Scientist: The target is a beta/gamma crystallin from Streptomycetaceae, possibly just one domain of it: MRIRTRRLTAGLFSAALVGSALAIAPTAQAQAPAAAASCYDFAIPYTKDAGDVDLPVGRLFSTSTACADINIKPNTNRYIKVCFETQGRLDCQANYTLAYAGQWNTIATNVRDGALFVFSFRSDARSTGSWAA
The binder is a nanobody, and it starts from this sequence: QVQLVESGGGLVQPGGSLRLSCAASGSISRFYFVGWYRQAPGEQRESVASMLGQGITYYADSVKGRFTISRDNAKNTVALQMNSLKPEDTAVYYCHAFRLRYGEQEDYWGQGTQVTVSS

Here is the predicted structure of the unmutated complex.
């Protein structure tokens, strides 16, 4: 199982040689902003069935080290809040946040890694989208 | 609407065991919390054992190591196995569960079952 160890070898050509080998720096690969790209790269698709207001139902999601916040990107506008597990209880945010369709919305900020939580929707209409936390 | 009904209470000698059962009239797989509370005469109701989500458990210090909570989603039951019972465990035991609706708890309670530990 071989991992590409690095492709930077190119760096040495500087080759300054002749002509121009310029080491074209490995500019060929644009680099996304690390923080946002890292978090959303681990987004998980969801389906909340009609009739349900909680996601997930009867279970808990967990935050990861990839995101500092709890985020959701619904396919339709939704009012959403988060409930956190703390010492055997669920403590819910007091207010809903309007999450706009088609874009990432932060519902809770600065959440510790490994926190257990559930989304609570104001509407029981079916909702689909992705979440990242 | 879900109804909870406890069974399995009774009179037992110190050191004995009882198993309480709580039958739900609907699916408990949707509940975020199932648990047992108890209340002795003249005392406040206290949490004895609970399960959040599908496996995060809590036990009161006075029962740790002696009591075990379990749930069976297929049978819609919650159980409390009580071992090494002491006179201080004498109380009415209540099954409790909640689900979230619109970010608010909806709580359900059973009617209670008496446990008496006495020689």
């Amino acid at each position: 199982m071989r991992i590409r160890t690095r492709r930077l070898t190119a760096g040495l050509f500087s080759a300054a040689l002749v002509g121009s080998a310029l080491a074209i720096a490995p500019t060929a690969q644009a680099q996304a902003p690390a923080a946002a790209a890292s978090c959303y790269d681990f987004a998980i698709p969801y389906t909340k069935d009609a009739g349900d207001v909680d996601l997930p139902v009867g279970r808990l999601f967990s935050t990861s080290t990839a995101c500092a916040d709890i985020n959701i990107k619904p396919n339709t506008n939704r009012y959403i809040k988060v409930c956190f597990e703390t010492q055997g209880r669920l403590d819910c945010q007091a207010n809903y946040t309007l999450a706009y369709a088609g874009q990432w919305n932060t519902i809770a900020t600065n959440v510790r890694d490994g926190a257990l939580f559930v989304f609570s929707f104001r509407s029981d209409a079916r909702s689909t989208g992705s979440w990242a936390a | 609407q879900v109804q909870l009904v406890e069974s399995g209470g009774g009179l037992v000698q110190p050191g004995g065991s009882l198993r309480l059962s709580c039958a739900a009239s609907g699916s408990i797989s949707r509940f975020y919390f199932v648990g047992w509370y108890r209340q002795a005469p003249g005392e406040q109701r206290e949490s004895v054992a609970s399960m959040l989500g599908q496996g995060i458990t809590y036990y009161a210090d006075s029962v740790k190591g002696r009591f075990t909570i379990s749930r069976d989603n297929a049978k819609n039951t919650v159980a409390l196995q009580m071992n090494s019972l002491k006179p201080e465990d004498t109380a009415v035991y209540y099954c409790h569960a909640f689900r979230l609706r619109y970010g608010e708890q909806e709580d359900y309670w059973g009617q209670g079952t008496q446990v008496t530990v006495s020689s």
Which part of the target does it face?

Colleague: A patch built from strands and loops. The strands supply Lys81, Cys83, Glu85, Arg89, Leu90, Cys92, Leu116, Val118, Ser120 and Phe121. The loops add Asp52 to Asp54, Pro56 to Leu60, Gln87, Gly88, Tyr96, Arg122 and Asp124. So greasy side chains sit among charges of both signs. Numbers simply count along each chain, not by an antibody scheme. The structures are computed, and each verdict on binding comes from a score of the predicted interface; nothing here is measured.

Scientist: The first round is in CDR1. Does S29T weaken or strengthen binding to the target?

Colleague: It is predicted to strengthen it, so S29T enters the current lead. The binder's Ser29 only brushes the target's Gly58, and Thr29 brushes Val57 as well. The extra methyl may help slightly, but contacts this light don't really account for the gain.

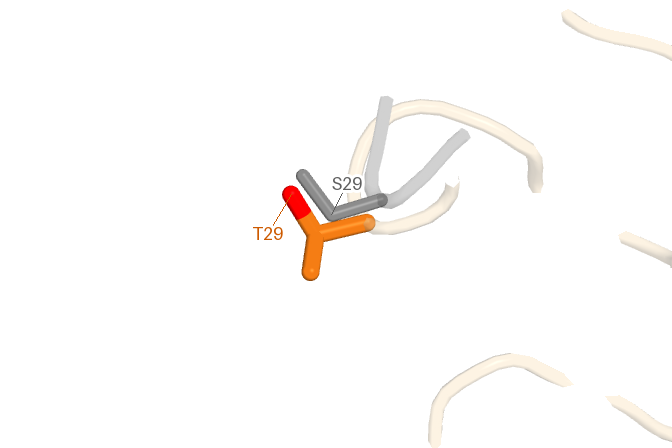
Close-up of S29T, with the old side chain gray, the new one orange and target residues in blue wherever they are near enough to be drawn, which none is here. Dashes in these pictures mark polar contacts in a single prediction; the discussion ignores those that don't recur across predictions.

Scientist: Next is a triple: R30H and F31Q in CDR1, with Q105Y in CDR3. Is this variant expected to bind the target less well than the current lead?

Colleague: Yes, weaker binding is predicted, and the lead stays. Arg30 has a salt bridge with the target's Asp52 and packs against Val57; His30 merely grazes Gly58. Gln31 picks up Val57, and Tyr105 gains contact with Leu90. However, the whole predicted pose shifts, and the binder's Tyr32 loses its contacts with Asp54 and Pro56. With three substitutions at once, none can be singled out.

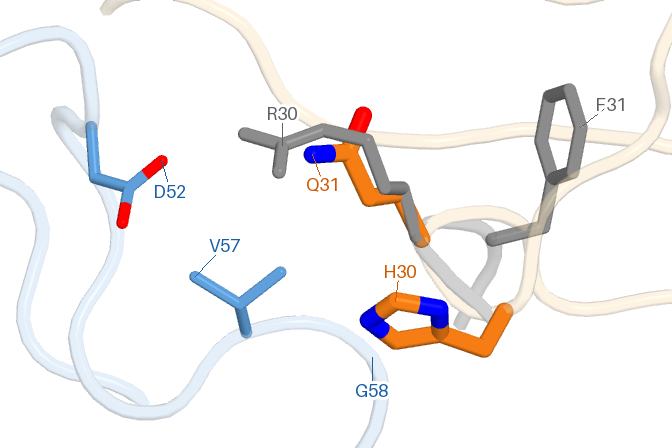
Close-up of R30H and F31Q, with the target's Asp52, Val57 and Gly58.

Scientist: In CDR2, does Y58N weaken the interaction between the binder and the target?

Colleague: No, the interaction is predicted to tighten, and Asn58 joins the lead. That is surprising, because Tyr58 hydrogen-bonds to the target's Glu85 while Asn58 has no steady contact at all. Elsewhere, the binder's Leu52 now packs against Glu85, and Phe98 reaches Gly88 and Arg89. Perhaps the smaller side chain leaves them room, but the contacts don't settle it.

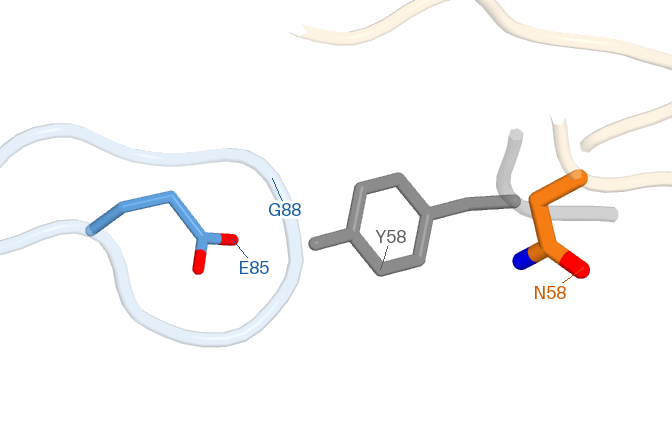
Close-up of Y58N, with the target's Glu85 and Gly88.

Scientist: Back to CDR1. Does F33V weaken or strengthen binding?

Colleague: Neither; it is predicted to hold steady, and the lead keeps Phe33. Phe33 packs against the target's Gly88, which Val33 only grazes. Glycine offers no side chain to grip, so there may be little to lose here.

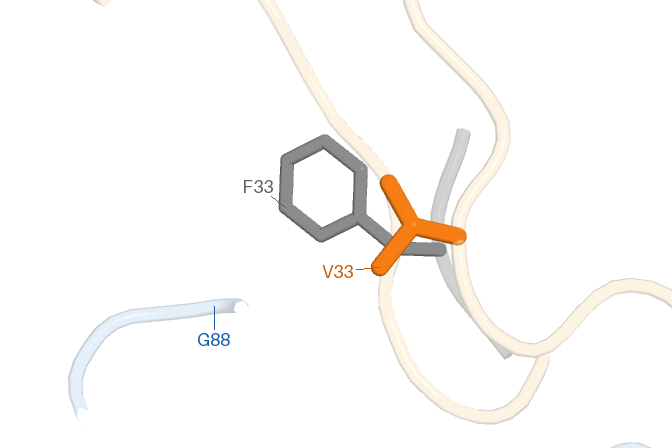
Close-up of F33V, with the target's Gly88.

Scientist: One position earlier, is the Y32V variant expected to bind less well than the current lead?

Colleague: Yes, much weaker binding is predicted, so Tyr32 stays. It lies across Asp54, Val57, Gly58, Arg59, Leu60, Leu90 and Val118 of the target, and its side chain hydrogen-bonds to the backbone of Pro56 and Gly58. Val32 keeps only Leu60. Valine is probably too small to cover that surface.

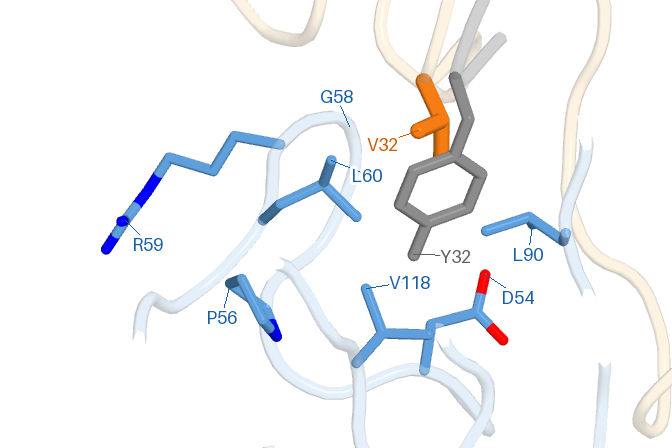
Close-up of Y32V, with the target's Asp54, Pro56, Gly58, Arg59, Leu60, Leu90 and Val118.

Scientist: This round combines F33Y in CDR1 with Y102Q and D107E in CDR3. Does it weaken the interaction?

Colleague: Yes, the predicted interaction weakens severely, and the lead is unchanged. Tyr102 packs against the target's Val53, and its backbone hydrogen-bonds to Tyr96. Gln102 has only passing contact with Lys81, Tyr96 and Ser120. Tyr33 just grazes Gly88, and Glu107 loses Asp107's light touch on Arg89. Losing the aromatic ring at 102 may contribute, but the three changes aren't separated.

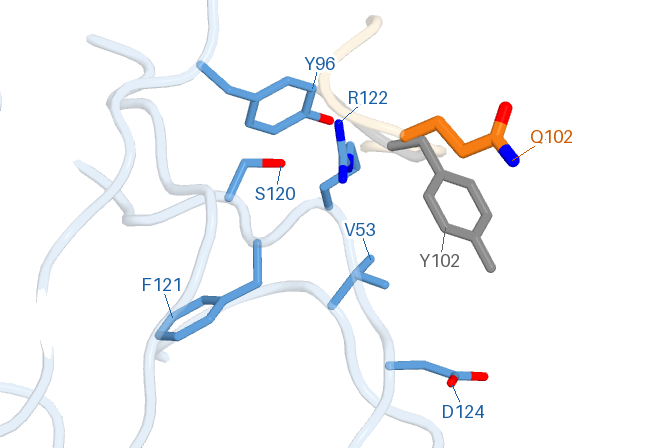
Close-up of Y102Q, with the target's Val53, Tyr96, Ser120, Phe121, Arg122 and Asp124.

Scientist: Staying in CDR3, do F98S and Y102P together weaken or strengthen binding?

Colleague: They are predicted to weaken it by a large margin, so neither is kept. Phe98 covers the target's Gly88, Arg89 and Leu90, whereas Ser98 has no steady contact. Pro102 still packs against Val53 but loses the backbone bond to Tyr96. Serine is small and polar, a plausible handicap beside Leu90, though position 102 may share the blame.

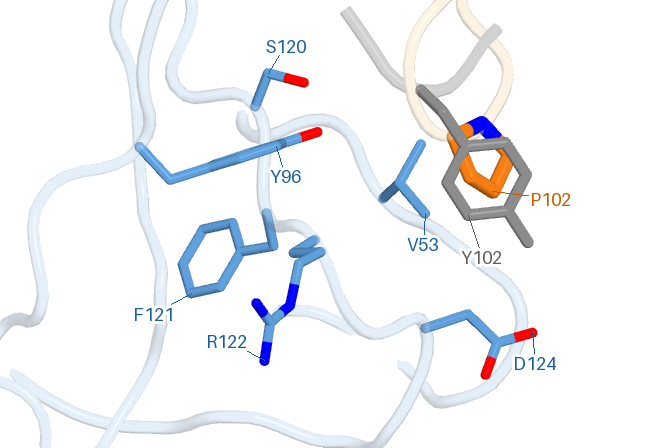
Close-up of Y102P, with the target's Val53, Tyr96, Ser120, Phe121, Arg122 and Asp124.

Scientist: Now CDR2, with L52P and Q54V. Is this pair expected to bind less well than the current lead?

Colleague: Yes, far weaker binding is predicted, and the lead stands. Leu52 packs against the target's Leu60 and Glu85; Pro52 touches Leu116 instead. Gln54 rests on Arg59, while Val54 finds nothing steady. The binder's Tyr32 and Leu100 also lose contacts, with Leu90 and Cys83 respectively. Both new side chains are smaller, which may cost coverage, but which one matters more is open.

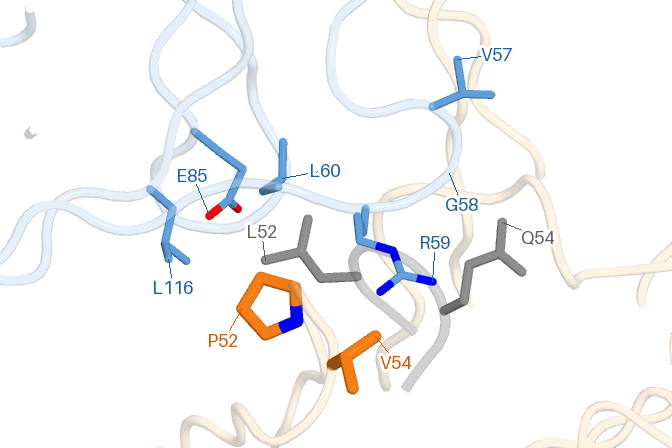
Close-up of L52P and Q54V, with the target's Val57, Gly58, Arg59, Leu60, Glu85 and Leu116.

Scientist: F33V returns, this time paired with F98L. Does the pair weaken the interaction?

Colleague: No, it is predicted to tighten, and both substitutions enter the lead. Val33 now packs against the target's Gly88. Leu98 keeps Arg89 and Leu90 but gives up Gly88. F33V alone is steady on this same lead, so the gain seems to come from Leu98 or from the pairing. Leucine, still greasy but less bulky, may simply fit better.

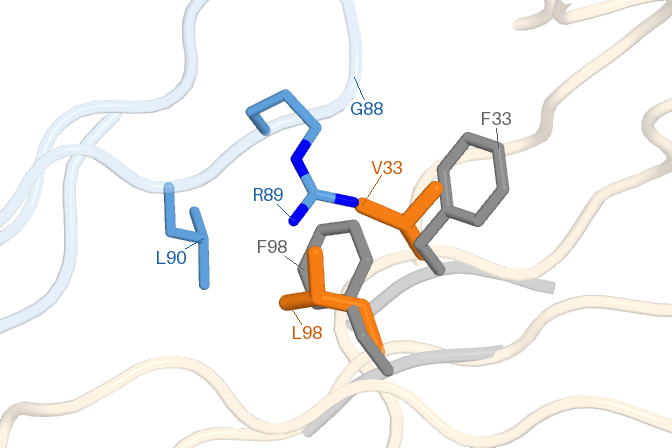
Close-up of F98L and F33V, with the target's Gly88, Arg89 and Leu90.

Scientist: Another triple: Y32F in CDR1, N58Y in CDR2 and Q105P in CDR3. Does it weaken or strengthen binding?

Colleague: It is predicted to strengthen it, and all three are carried forward. Phe32 loses the hydrogen bonds to Pro56 and Gly58 but still covers Gly58, Arg59, Leu60, Leu90 and Val118 of the target. Tyr58, the original residue, hydrogen-bonds to Glu85 again and packs against Glu85, Gln87 and Gly88. Pro105 trades a hydrogen bond to Leu90's backbone for packing on Leu90 and Cys92. The binder's Glu104 also gains a salt bridge with Lys81. More nonpolar contact may help, but the credit is shared.

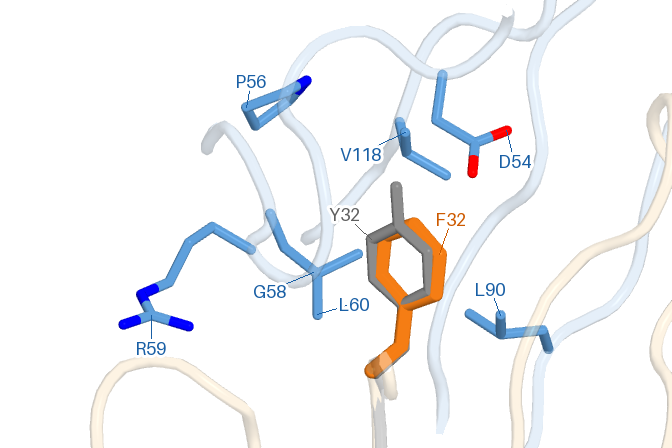
Close-up of Y32F, with the target's Asp54, Pro56, Gly58, Arg59, Leu60, Leu90 and Val118.

Scientist: In CDR3, is the G103A variant expected to bind less well than the current lead?

Colleague: No, comparable binding is predicted, and Gly103 stays. Its backbone hydrogen-bonds to the target's Lys81 and Ser120. Ala103 keeps the Ser120 bond and packs against Lys81 and Cys92. Meanwhile Glu104 loses its salt bridge with Lys81, and Tyr102 its backbone bond to Tyr96. One small methyl seems tolerable, with gains and losses roughly cancelling.

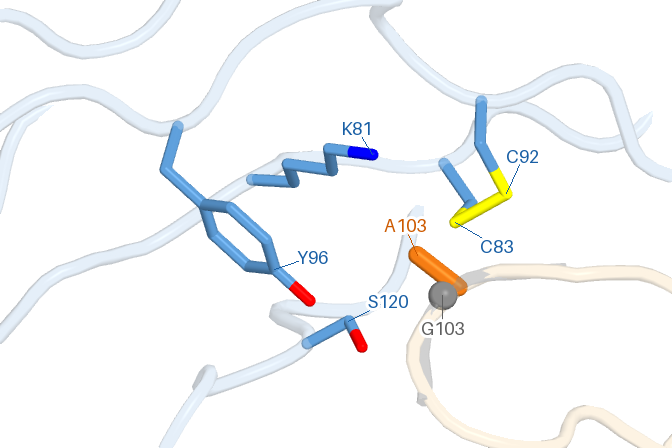
Close-up of G103A, with the target's Lys81, Cys83, Cys92, Tyr96 and Ser120.

Scientist: Three substitutions in CDR2: L52Y, Q54Y and Y58K. Do they weaken the interaction?

Colleague: Yes, severely, by prediction, and the lead is unchanged. Yet Tyr52 packs against the target's Leu60, Glu85 and Gly88 and adds hydrogen bonds to Glu85 and to Gly88's backbone. Tyr54 swaps Leu60 for Arg59. Lys58 forms a salt bridge with Glu85 but loses Tyr58's packing on Gln87 and Gly88. The listed contacts look richer overall, so they don't explain the drop.

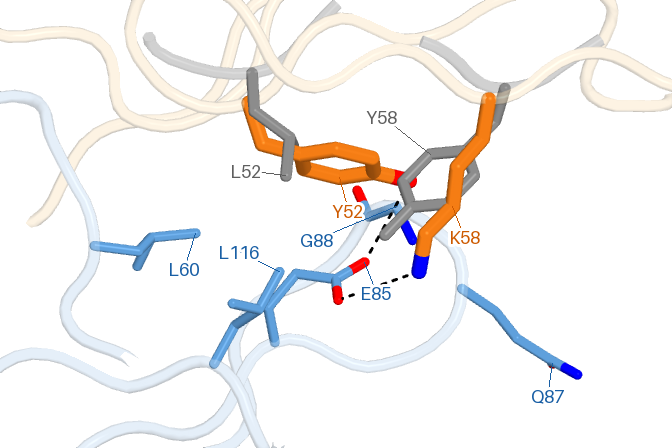
Close-up of L52Y and Y58K, with the target's Leu60, Glu85, Gln87, Gly88 and Leu116.

Scientist: Does L98F, on its own, weaken or strengthen binding?

Colleague: It is predicted to weaken it by a large margin, so Leu98 stays. Phe98 keeps the target's Arg89 and Leu90 and even adds Gly88. But the binder's Pro105 loses Leu90 and Cys92, and Gly103 loses its backbone bond to Lys81. The bulkier ring may be crowding its neighbors.

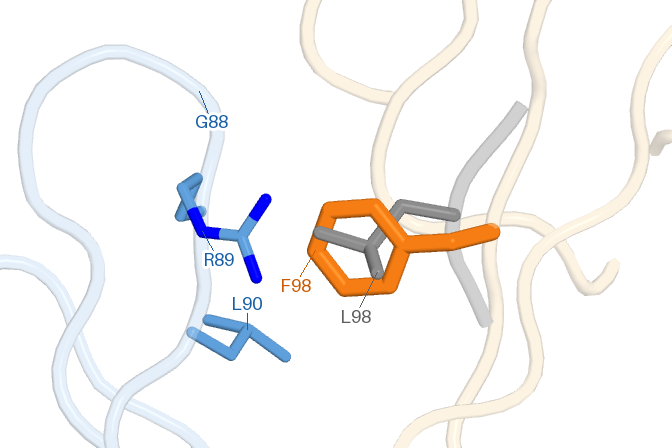
Close-up of L98F, with the target's Gly88, Arg89 and Leu90.

Scientist: Is the F32Y variant expected to bind less well than the current lead?

Colleague: No, comparable binding is predicted, and Phe32 stays. Tyr32 regains hydrogen bonds to the backbone of the target's Pro56 and Gly58, and keeps most of the packing. The ring appears to do the work, with the hydroxyl optional.

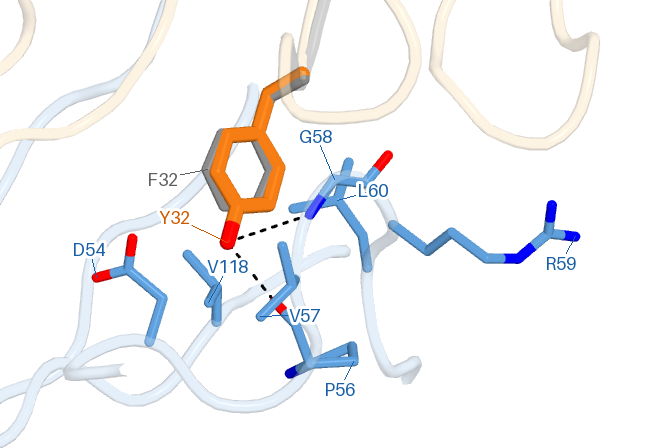
Close-up of F32Y, with the target's Asp54, Pro56, Val57, Gly58, Arg59, Leu60 and Val118.

Scientist: Does Y102W weaken the interaction?

Colleague: No, it is predicted to be essentially unaffected, and the lead keeps Tyr102. Trp102 still packs against the target's Val53 and adds Asp124, though the backbone bond to Tyr96 goes. One large aromatic seems able to stand in for another.

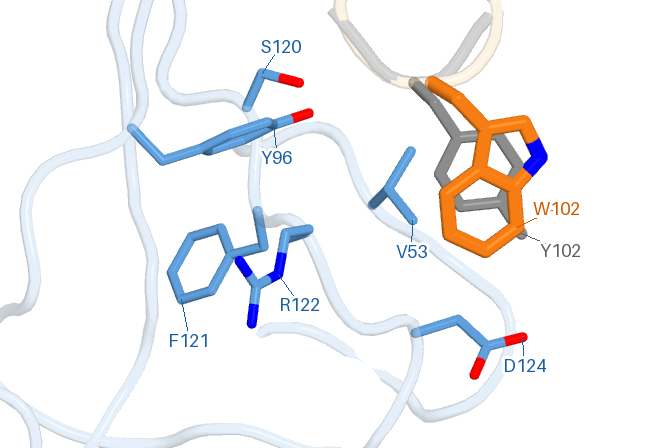
Close-up of Y102W, with the target's Val53, Tyr96, Ser120, Phe121, Arg122 and Asp124.

Scientist: Does R30G weaken or strengthen binding?

Colleague: Neither; the prediction is steady, and Arg30 remains. Gly30 gives up the salt bridge with the target's Asp52 and only grazes Val57 and Gly58. Water also serves charged groups well, which may be why losing the pair costs so little.

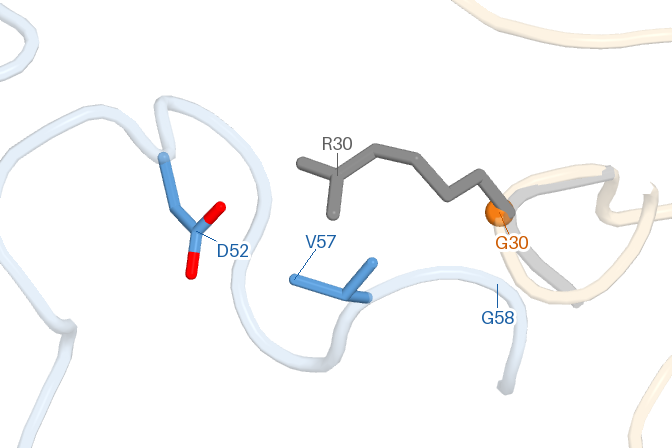
Close-up of R30G, with the target's Asp52, Val57 and Gly58.

Scientist: Is R30N with Y58K expected to bind less well than the current lead?

Colleague: Yes, far weaker binding is predicted, and neither is kept. Asn30 loses the same salt bridge as Gly30. Lys58 has no steady contact, so Tyr58's hold on the target's Glu85, Gln87 and Gly88 is gone. Since R30G is steady, suspicion falls on Lys58, which lacks the aromatic ring, but it is never tested alone.

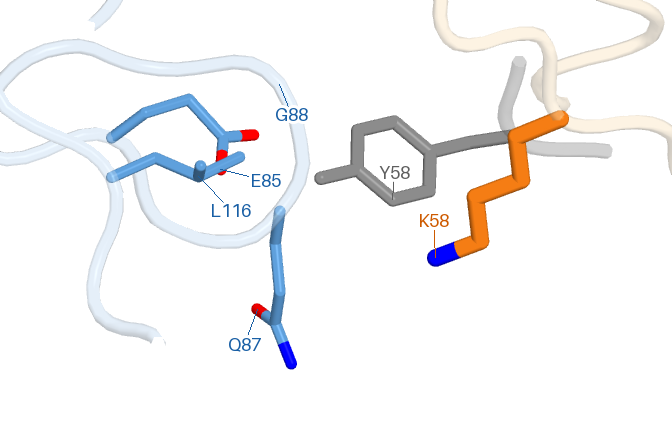
Close-up of Y58K, with the target's Glu85, Gln87, Gly88 and Leu116.

Scientist: Does E104L weaken the interaction?

Colleague: No, the predicted interaction is essentially unaffected, and Glu104 stays. Leu104 loses the salt bridge with the target's Lys81 and finds no steady contact instead. As with G103A, the design seems to manage without that bridge.

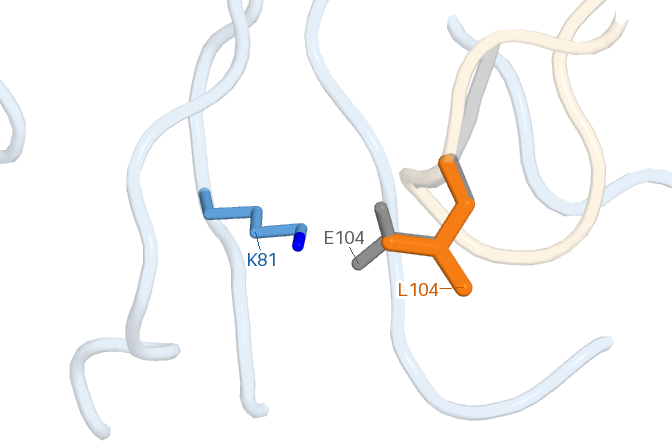
Close-up of E104L, with the target's Lys81.

Scientist: Which design ends up best?

Colleague: The lead set by Y32F, N58Y and Q105P. Against the start it carries S29T, Y32F, F33V, F98L and Q105P, with Tyr58 back to the original. It is predicted to bind far better than the start, through a confidently modelled interface. Its sequence is: QVQLVESGGGLVQPGGSLRLSCAASGSITRFFVVGWYRQAPGEQRESVASMLGQGITYYADSVKGRFTISRDNAKNTVALQMNSLKPEDTAVYYCHALRLRYGEPEDYWGQGTQVTVSS

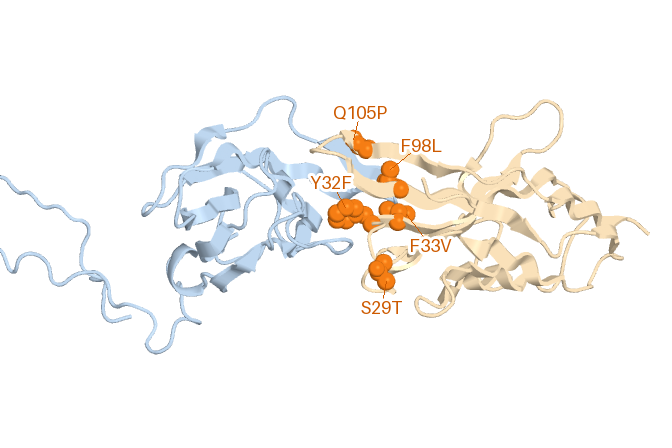
The whole final complex, with the target pale blue, the binder pale orange and the side chains that differ from the start shown as orange spheres.

Scientist: So what does this target want from a binder?

Colleague: The predictions favor a large aromatic at 32, lying over the stretch from Gly58 to Leu60 and over Leu90 and Val118. Phe and Tyr score about equally there; Val does not. At 98 they favor Leu against Arg89 and Leu90, and Phe is much worse in the final setting. At 102, Tyr or Trp suits Val53, while Gln and Pro appear only in failing combinations.

Position 58 depends on its surroundings: Asn helps early, Tyr belongs to the best design, and Lys is best avoided, since both combinations containing it fall far behind. Leu52 and Gln54 look worth keeping, though their replacements are never tested singly. Val33 and Pro105 sit in the best design, but their own shares are unclear. Thr29 gives a predicted gain that its contacts barely explain.

The salt bridges from Arg30 and Glu104 look dispensable. The predictions favor getting the nonpolar and aromatic fit right before adding charge pairs, and a longer list of contacts doesn't guarantee a better design.